# A minibinder against a bacterial oxidoreductase domain protein

The target is a bacterial protein containing a pyruvate/ketoisovalerate oxidoreductase catalytic domain.

Target sequence: MNYDILTAGTGGQGVLTTGVFLAKIAILEKKQVTWLPSYGAEKRGGFSFCDVVISDEEIFSPMVETPDSIMVFDQRAYDNYKSKISEKTVVISNSSLTKIDSVCPGKVLEIPASDMAARLKFPRALNIIMTGAFMHASGVLEEKSAYSIIEEMMKGKDEEFLEKNILAYRAGIKAAKEIISGK

Starting minibinder, 93 residues: MRIVVRLWNNDDGDVDFKVYVGISDDDDDDEVDEFLDEVIDLLLPDFSDEDRKEAKRRLRRNRKRARRRRRRRRRRRDDDDAPPSFVLRIRIR

A model of the two together, with the target as the first chain:
Amino acid sequence: MNYDILTAGTGGQGVLTTGVFLAKIAILEKKQVTWLPSYGAEKRGGFSFCDVVISDEEIFSPMVETPDSIMVFDQRAYDNYKSKISEKTVVISNSSLTKIDSVCPGKVLEIPASDMAARLKFPRALNIIMTGAFMHASGVLEEKSAYSIIEEMMKGKDEEFLEKNILAYRAGIKAAKEIISGK
Amino acid sequence: MRIVVRLWNNDDGDVDFKVYVGISDDDDDDEVDEFLDEVIDLLLPDFSDEDRKEAKRRLRRNRKRARRRRRRRRRRRDDDDAPPSFVLRIRIR
Repeated sequence: MNYDILTAGTGGQGVLTTGVFLAKIAILEKKQVTWLPSYGAEKRGGFSFCDVVISDEEIFSPMVETPDSIMVFDQRAYDNYKSKISEKTVVISNSSLTKIDSVCPGKVLEIPASDMAARLKFPRALNIIMTGAFMHASGVLEEKSAYSIIEEMMKGKDEEFLEKNILAYRAGIKAAKEIISGK
Repeated sequence: MRIVVRLWNNDDGDVDFKVYVGISDDDDDDEVDEFLDEVIDLLLPDFSDEDRKEAKRRLRRNRKRARRRRRRRRRRRDDDDAPPSFVLRIRIR
């Protein structure tokens, strides 16, 4: 198995943290992983991105040229990366901040993740909601494995904070499931 | 500058990682240090303070070695060589 992921958005949306989150889930599942975070993007107007490669075998290139999935957190991310989308690409878009071209060749899931985070009164959940949608839509990693990593990342925080992150993750899964099932 | 982090499970069941750092003559040393610190803080939030300090020391030491190797290569040759890289290996339990 080999799975190539691009994640992009603006600084403060949790883009780099999303890449680390996916890497930790992959390691928990005994995969090999590379994480290639953007450098200097915060100083150039806040564009943030990373490449994540997950594999059962040795990874020769950490660079993602033809992604299996792309997670776009805002319009600039989509505009910058849309040329890398092919018919195989699963596109997870934050539709609260992103409009996808009608001619986009990918398999698009439009997740209103910023609006969902606001409804949960937890705006910092954006990246967790997007991750939940990605986990369900891609199936590349077990959805249950993410709970262990959420618990690890929330270690030492109050229980309410953990519960909010779990709720956000499940909301992302549910949203993707409804789109895929036609409901 | 480019940082690549590779992670895998070793034979003992612990998590190992390697950090590959490609730097150029134009890279600002303070920005490199800051980005390396950010990468460490994201990957190793559960490390003890001492383990975090050691990982940061190793990253800085390896960056210094890479810069010294580049200076020696330039003195021996006038050609531009590939950007220096280094590997830091840390066992995570």

The site centres on a target strand, Gln32 to Pro37, flanked by a helical face bearing Leu16, Val20, Lys24 and Ile27 and a loop bearing Tyr39, Lys43 and Arg44. The binder's first strand pairs with target Val33 and Trp35 through backbone hydrogen bonds, and its first helix lies against target Leu16, Trp35 and Tyr39. Below, residues belong to the binder unless marked as the target's.

Structures and binding changes alike are a model's predictions for each variant, not measurements.

## The helix face

Trial 1 combines Arg2→Asn, Phe35→Leu, Glu38→Ala and Leu42→Ile. For this variant, predicted affinity falls sharply relative to the starting design. In the first helix, Phe35 originally rests on target Pro37, Ser38 and Tyr39, and Leu42 on target Leu16 and Trp35, while Arg2 and Glu38 are peripheral. The variant cannot be placed reliably on the target. Reshaping the hydrophobic side chains is a plausible cause, but no mutation is isolated.

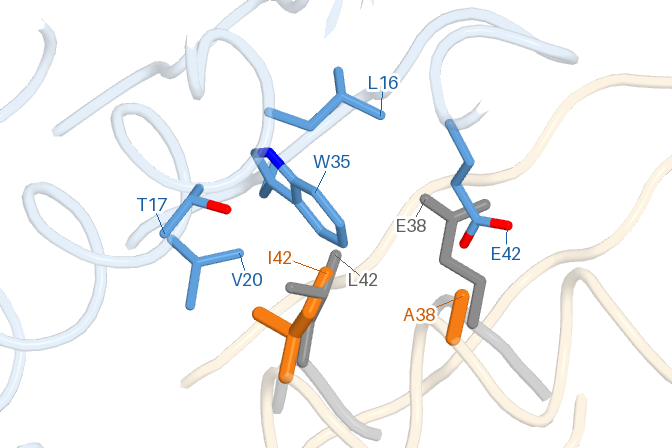
Leu42→Ile and Glu38→Ala, with old side chains in gray, new ones in orange, and target Leu16, Val20 and Trp35 in blue. Each close-up shows one of several predicted models, with close polar atoms joined by dashes; the text follows the consensus of the predictions, so the two can differ.

Trial 2 makes Val15→Ile, Glu31→Asp, Leu42→Tyr and Leu43→Asp. Against the starting design, modelled binding is far weaker. Beforehand, Val15 in the second strand contacts target Ile27, Glu31 hydrogen-bonds to target Tyr39, and both leucines meet target Trp35. No dependable complex emerges. A carboxylate at position 43 may be costly beside an aromatic surface, though the other mutations could contribute.

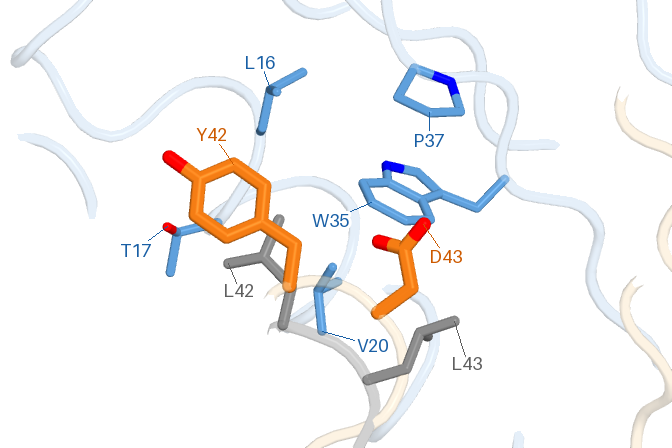
Leu42→Tyr and Leu43→Asp, laid onto the earlier design's pose near target Leu16, Val20 and Trp35.

## The paired strand and its neighbours

Trial 3 introduces Leu7→Met, and the design becomes a much tighter predicted binder. Like leucine, methionine sits against target Ile27 and Val33 and keeps the first strand's backbone bond to the latter. Elsewhere, Val4 loses target Leu36 and Leu43 loses target Trp35. These contacts do not explain the gain, although a flexible, unbranched side chain may fit better between the target's helix and strand. Met7 is carried forward.

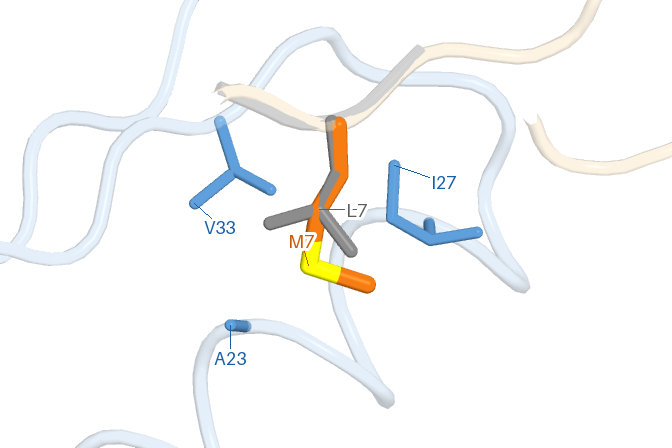
Leu7→Met beside target Ala23, Ile27 and Val33.

Trial 4 combines Val5→Ile, Asn9→Val, Val39→Asp and Leu42→Met. With these, computed binding goes down steeply. Ile5 preserves strand pairing, but Val9 lacks asparagine's hydrogen bond to the backbone of target Ile27. Asp39 leaves target Trp35 for target Tyr39 and a salt bridge with target Lys43, while Met42 only skims the surface. The new polar contacts apparently fail to compensate for looser hydrophobic packing.

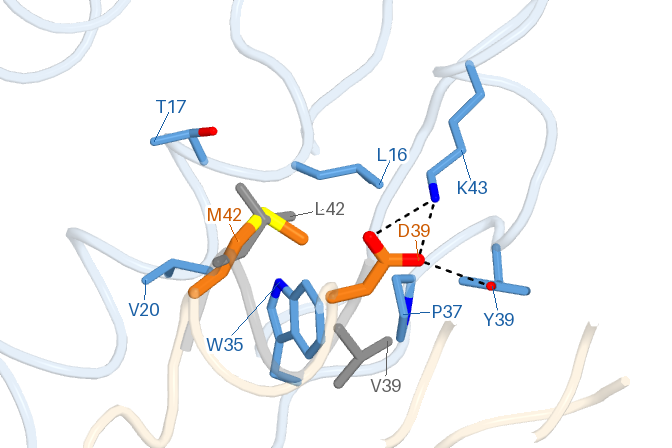
Leu42→Met and Val39→Asp with target Leu16, Trp35, Tyr39 and Lys43.

Trial 5 makes Phe35→Val alone. For this variant, predicted affinity falls relative to the best design so far. Valine retains target Tyr39 but loses target Pro37 and Ser38, and Val39 parts from target Trp35. The small, branched side chain probably cannot cover the surface that the ring spans.

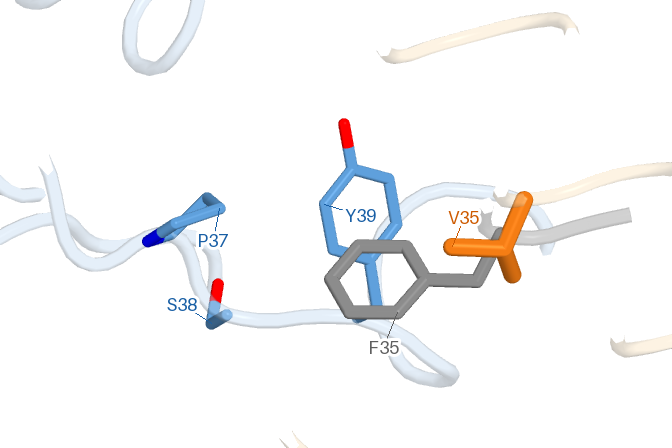
Phe35→Val beside target Pro37, Ser38 and Tyr39.

Trial 6 brings together Asn9→His, Glu31→Asp, Glu34→Met and Phe35→Leu. Compared with the best design so far, expected binding is much weaker. His9 preserves the hydrogen bond to target Ile27, whereas Asp31 and Met34 make no lasting contact. The salt bridge with target Lys43 passes from Glu34 to Glu38. Leu35 keeps only target Tyr39, making the lost ring a suspect, though this group cannot establish that.

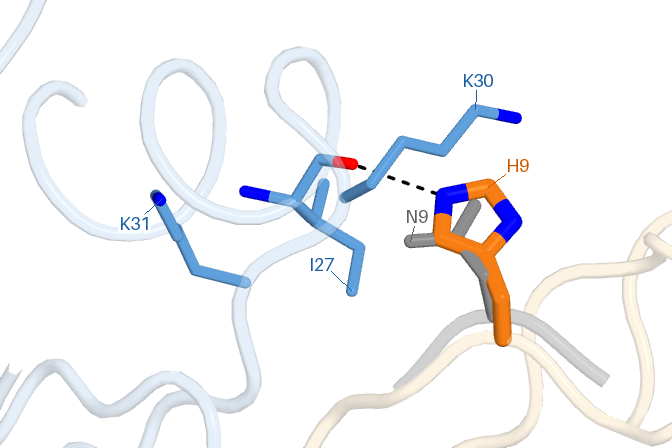
Asn9→His near target Ile27, Lys30 and Lys31.

Trial 7 introduces Gly22→Lys, and the binder is predicted to become neither tighter nor weaker. Neither residue at this second-strand position engages the target, which probably explains why added length and charge matter little. Gly22 stays.

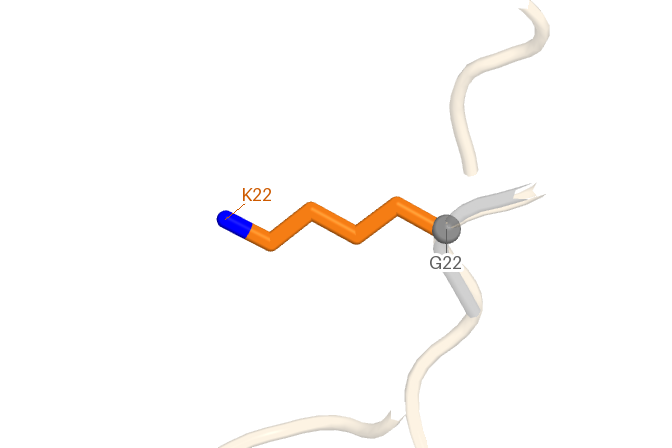
Gly22→Lys, with no target residue close enough to be drawn.

Trial 8 combines Arg2→Val, Met7→Trp, Glu38→Gln and Val39→Trp. With these, modelled binding goes down markedly. Trp7 adds contacts with target Ala23 and Trp35, and Trp39 spreads onto target Leu16, Thr17 and Val20. However, Leu42 loses target Leu16 and Trp35, and position 2 loses target Leu36. The large rings may displace existing packing, so touching more of the target need not mean fitting it better.

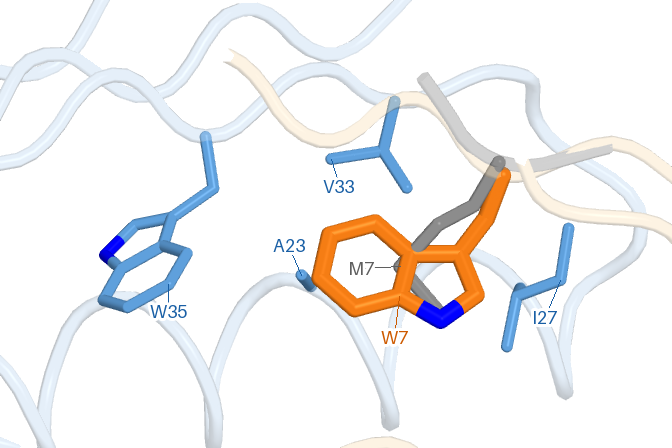
Met7→Trp among target Ala23, Ile27, Val33 and Trp35.

## Around target Pro37 and the adjoining loop

Trial 9 isolates Phe35→Leu. For this variant, computed affinity falls far below that of the best design so far. Like valine, leucine holds target Tyr39 but gives up target Pro37 and Ser38, and here Leu42 also loses target Leu16. Hydrophobicity alone seems insufficient: a flat ring probably suits this proline and tyrosine surface. The mutation may therefore contribute to the losses in trials 1 and 6.

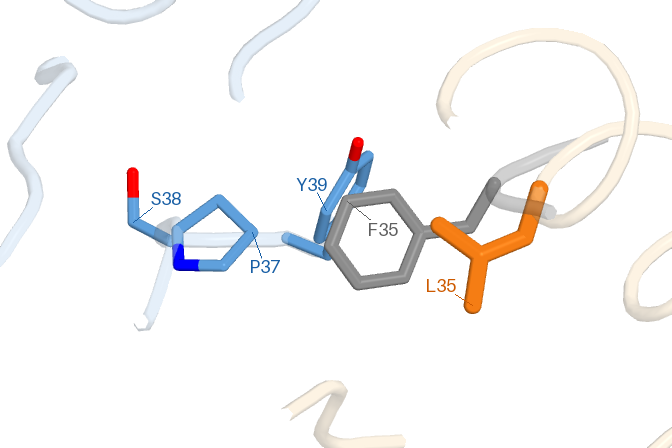
Phe35→Leu beside target Pro37, Ser38 and Tyr39.

Trial 10 makes Ile3→Leu. Against the best design so far, predicted binding is weaker. Isoleucine brushes target Trp35, Leu36 and Pro37, whereas leucine settles onto target Pro37 and Val4 regains target Leu36. The contacts do not account for the decline.

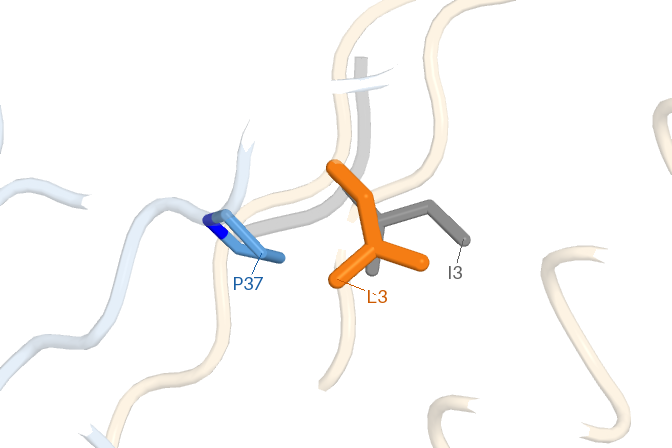
Ile3→Leu next to target Pro37.

Trial 11 introduces Arg6→Ile, Asn9→Gly, Phe35→Pro and Leu43→Met, and the design becomes a far weaker predicted binder. Previously, Arg6 lies on target Thr34 and bonds to the backbone of target Ile59, Asn9 bonds to that of target Ile27, and the Leu43 backbone bonds to target Lys24. The variant's bound position is uncertain. Proline removes the Phe35 ring and may distort the helix, although blame cannot be apportioned.

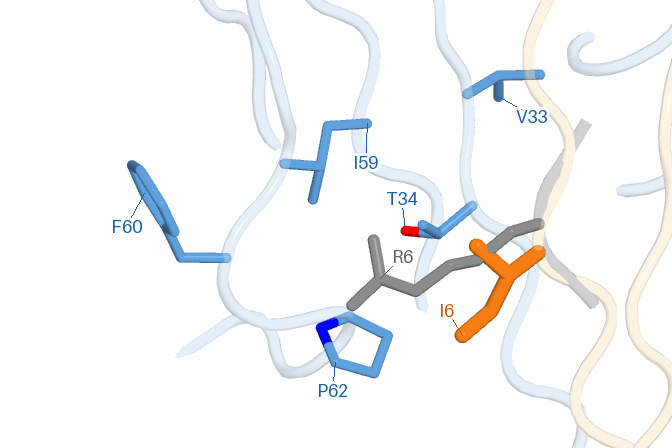
Arg6→Ile with target Thr34, Ile59 and Pro62.

Trial 12 makes Glu34→Gly, with which expected binding stays about where it is. The helix loses its salt bridge to target Lys43, while Glu31 gains a hydrogen bond to target Tyr39. Either the bridge contributes little or the new bond offsets its loss. Glu34 is retained.

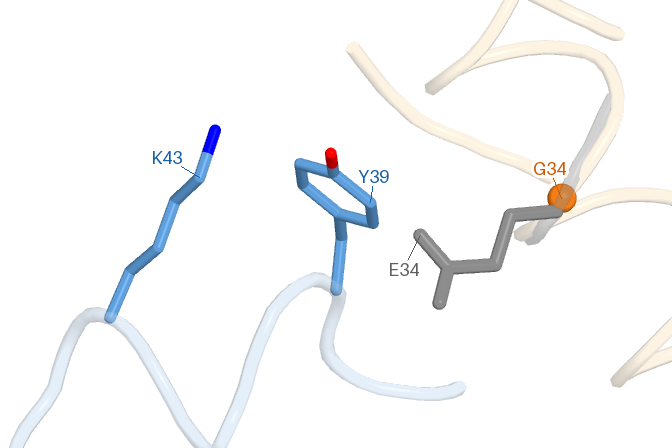
Glu34→Gly near target Tyr39 and Lys43.

Trial 13 combines Met1→His, Ile3→Thr, Val4→Ile and Val39→Glu. For this variant, predicted affinity falls steeply. Beforehand, Met1 contacts target Tyr39, Ile3 grazes the target strand, Val4 meets target Pro62 and Val39 meets target Trp35. The model finds no convincing arrangement afterwards. Greater polarity at nonpolar contacts, particularly a charge at position 39, is a possible reason.

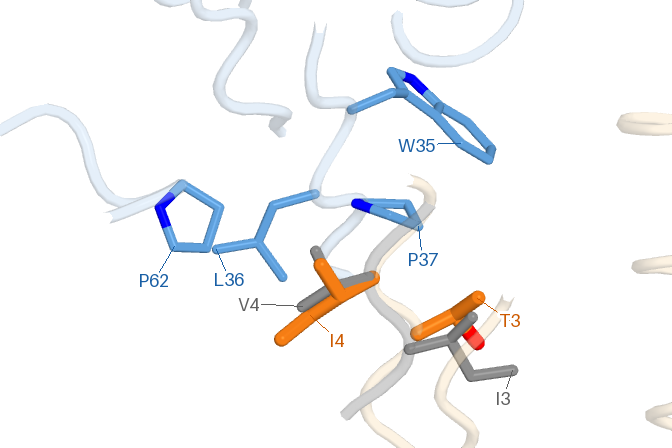
Val4→Ile and Ile3→Thr with target Trp35, Leu36, Pro37 and Pro62.

## The binder helix and the interface rim

Trial 14 makes Val4→Gln, Arg6→Asp, Leu42→Trp and Pro45→Ser. Compared with the best design so far, modelled binding is stronger. Trp42 keeps target Leu16 and Trp35 and extends to target Thr17 and Val20. Its backbone hydrogen-bonds to target Lys24, as does Ser45 in the following loop, where proline had no stable contact. Gln4 adds target Leu36, while Asp6 loses the bond to target Ile59. Fuller coverage of the target helix plausibly drives the gain, but no mutation is tested alone. All four are carried forward.

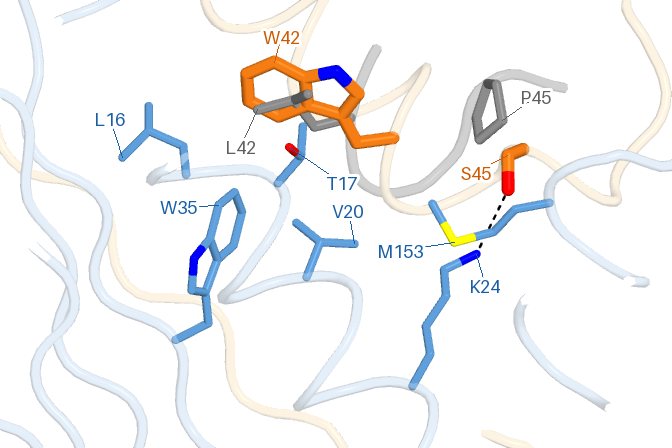
Leu42→Trp and Pro45→Ser with target Leu16, Thr17, Val20, Lys24 and Trp35.

Trial 15 introduces Ile3→Leu, Asn9→Arg, Val15→Leu and Asp46→Gly, and the design becomes a tighter predicted binder. Leu3 keeps target Pro37, while Arg9 and Leu15 only graze target Ile27. In the loop, Gly46 gives up a salt bridge to target Lys24 but removes a negative charge near target Glu152. Gln4 and Asp6 gain contacts with target Thr34. Reduced repulsion or closer strand contact may help, though neither is isolated. All four mutations are kept, including Leu3, which was unfavorable alone in an earlier background.

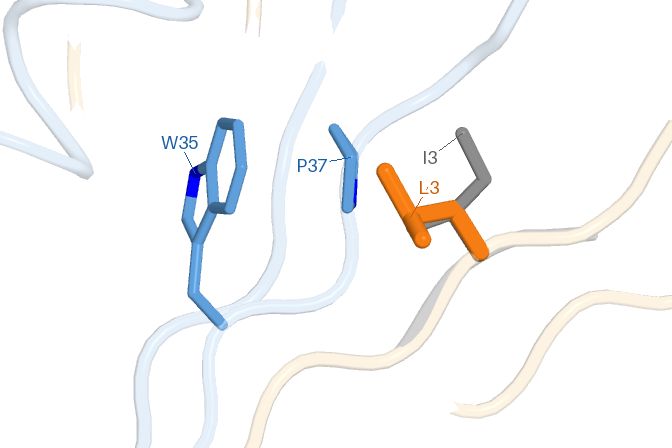
Ile3→Leu beside target Trp35 and Pro37.

Trial 16 makes Glu31→Val, with which computed binding stays roughly level. A salt bridge from the helix to target Arg44 gives way to a glancing contact with target Tyr39. As in trial 12, charge pairing with this loop appears dispensable. Glu31 stays.

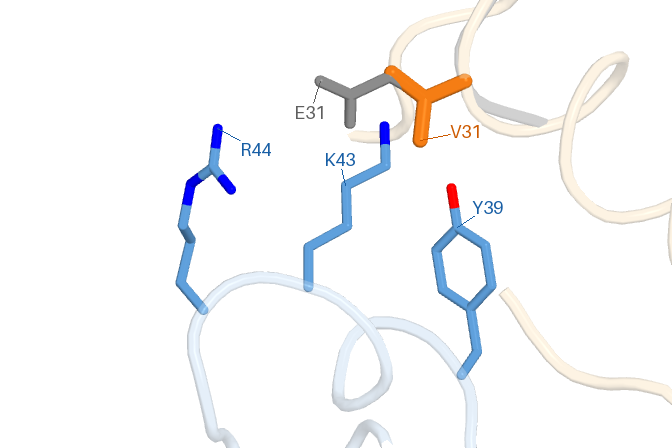
Glu31→Val near target Tyr39, Lys43 and Arg44.

Trial 17 combines Asp27→Trp, Phe35→Tyr, Val39→Leu and Trp42→Ser. For this variant, expected affinity falls greatly relative to the best design so far. Loop residue Asp27 is marginal beforehand, but Phe35, Val39 and Trp42 together cover target Leu16, Val20, Trp35 and Tyr39. No trustworthy complex is obtained. Serine probably leaves the Trp42 patch uncovered, and the separate effects of the other mutations remain unknown.

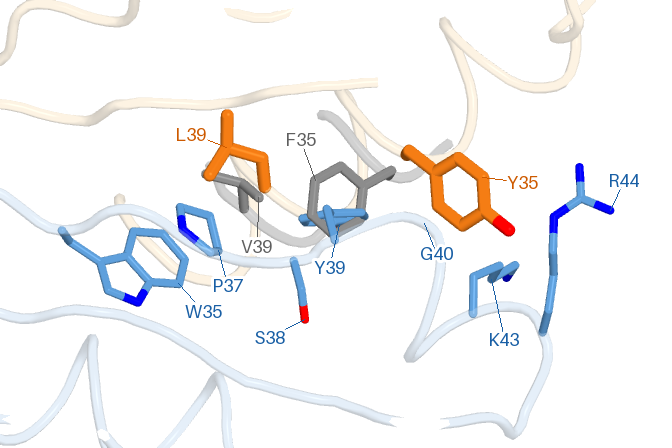
Phe35→Tyr and Val39→Leu with target Trp35, Pro37, Ser38 and Tyr39.

Trial 18 makes Glu31→Gln, Phe35→Met, Val39→Ser and Leu43→Glu. Against the best design so far, predicted binding is far weaker. The mutations remove the charge paired with target Arg44, the ring against target Leu16 and Tyr39, and the valine on target Trp35. They also add a charge at position 43, whose backbone had bonded to target Lys24. The new contacts cannot be assigned reliably, but a less hydrophobic helix face is a likely cause.

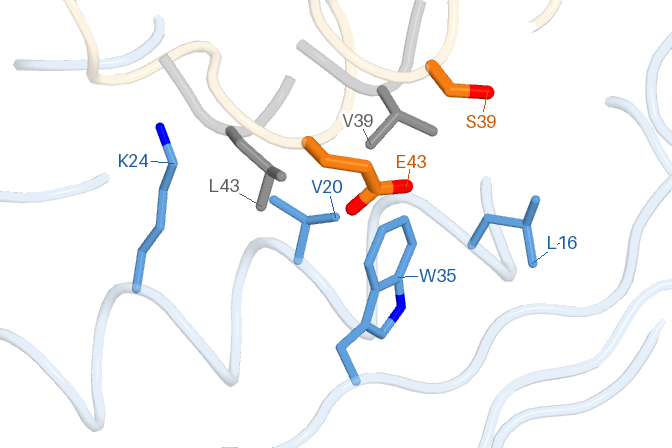
Leu43→Glu and Val39→Ser, laid onto the earlier design's pose near target Leu16, Val20, Lys24 and Trp35.

## The interface as a whole

The best design overall comes from trial 15 and is predicted to bind far better than the start. It carries Ile3→Leu, Val4→Gln, Arg6→Asp, Leu7→Met, Asn9→Arg, Val15→Leu, Leu42→Trp, Pro45→Ser and Asp46→Gly.

Final sequence: MRLQVDMWRNDDGDLDFKVYVGISDDDDDDEVDEFLDEVIDWLLSGFSDEDRKEAKRRLRRNRKRARRRRRRRRRRRDDDDAPPSFVLRIRIR

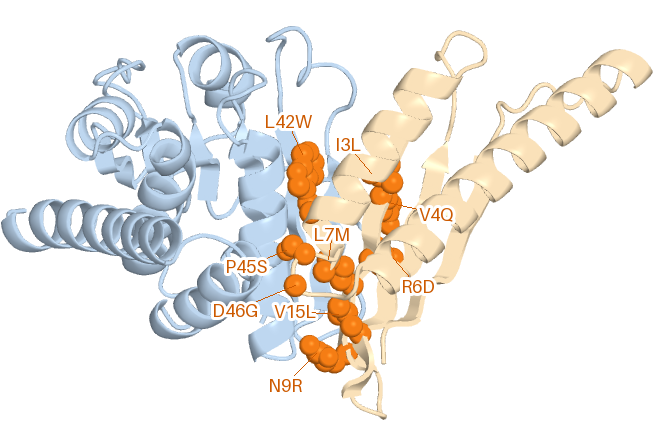
The whole final complex, with the target in pale blue, the binder in pale orange and side chains that differ from the start as orange spheres.

The predictions favor a binder that pairs positions 5 and 7 with the backbone of target Trp35 and Val33 and lays a hydrophobic helix face alongside. The clearest preferences, each supported by single mutations, are flexible methionine at position 7, against target Ala23 and Ile27, and aromatic phenylalanine at 35, against target Tyr39. Grouped mutations suggest a compact nonpolar residue at 39, tryptophan at 42, a hydrogen-bonding residue at 45 for target Lys24, and no acidic side chain at 46 beside target Glu152.

The salt bridges from positions 31 and 34 each appear optional. The predictions disfavor smaller aliphatic residues at 35 and, less certainly, acidic residues at 39 or 43, tryptophans at 7 and 39 together, and a small polar residue at 42.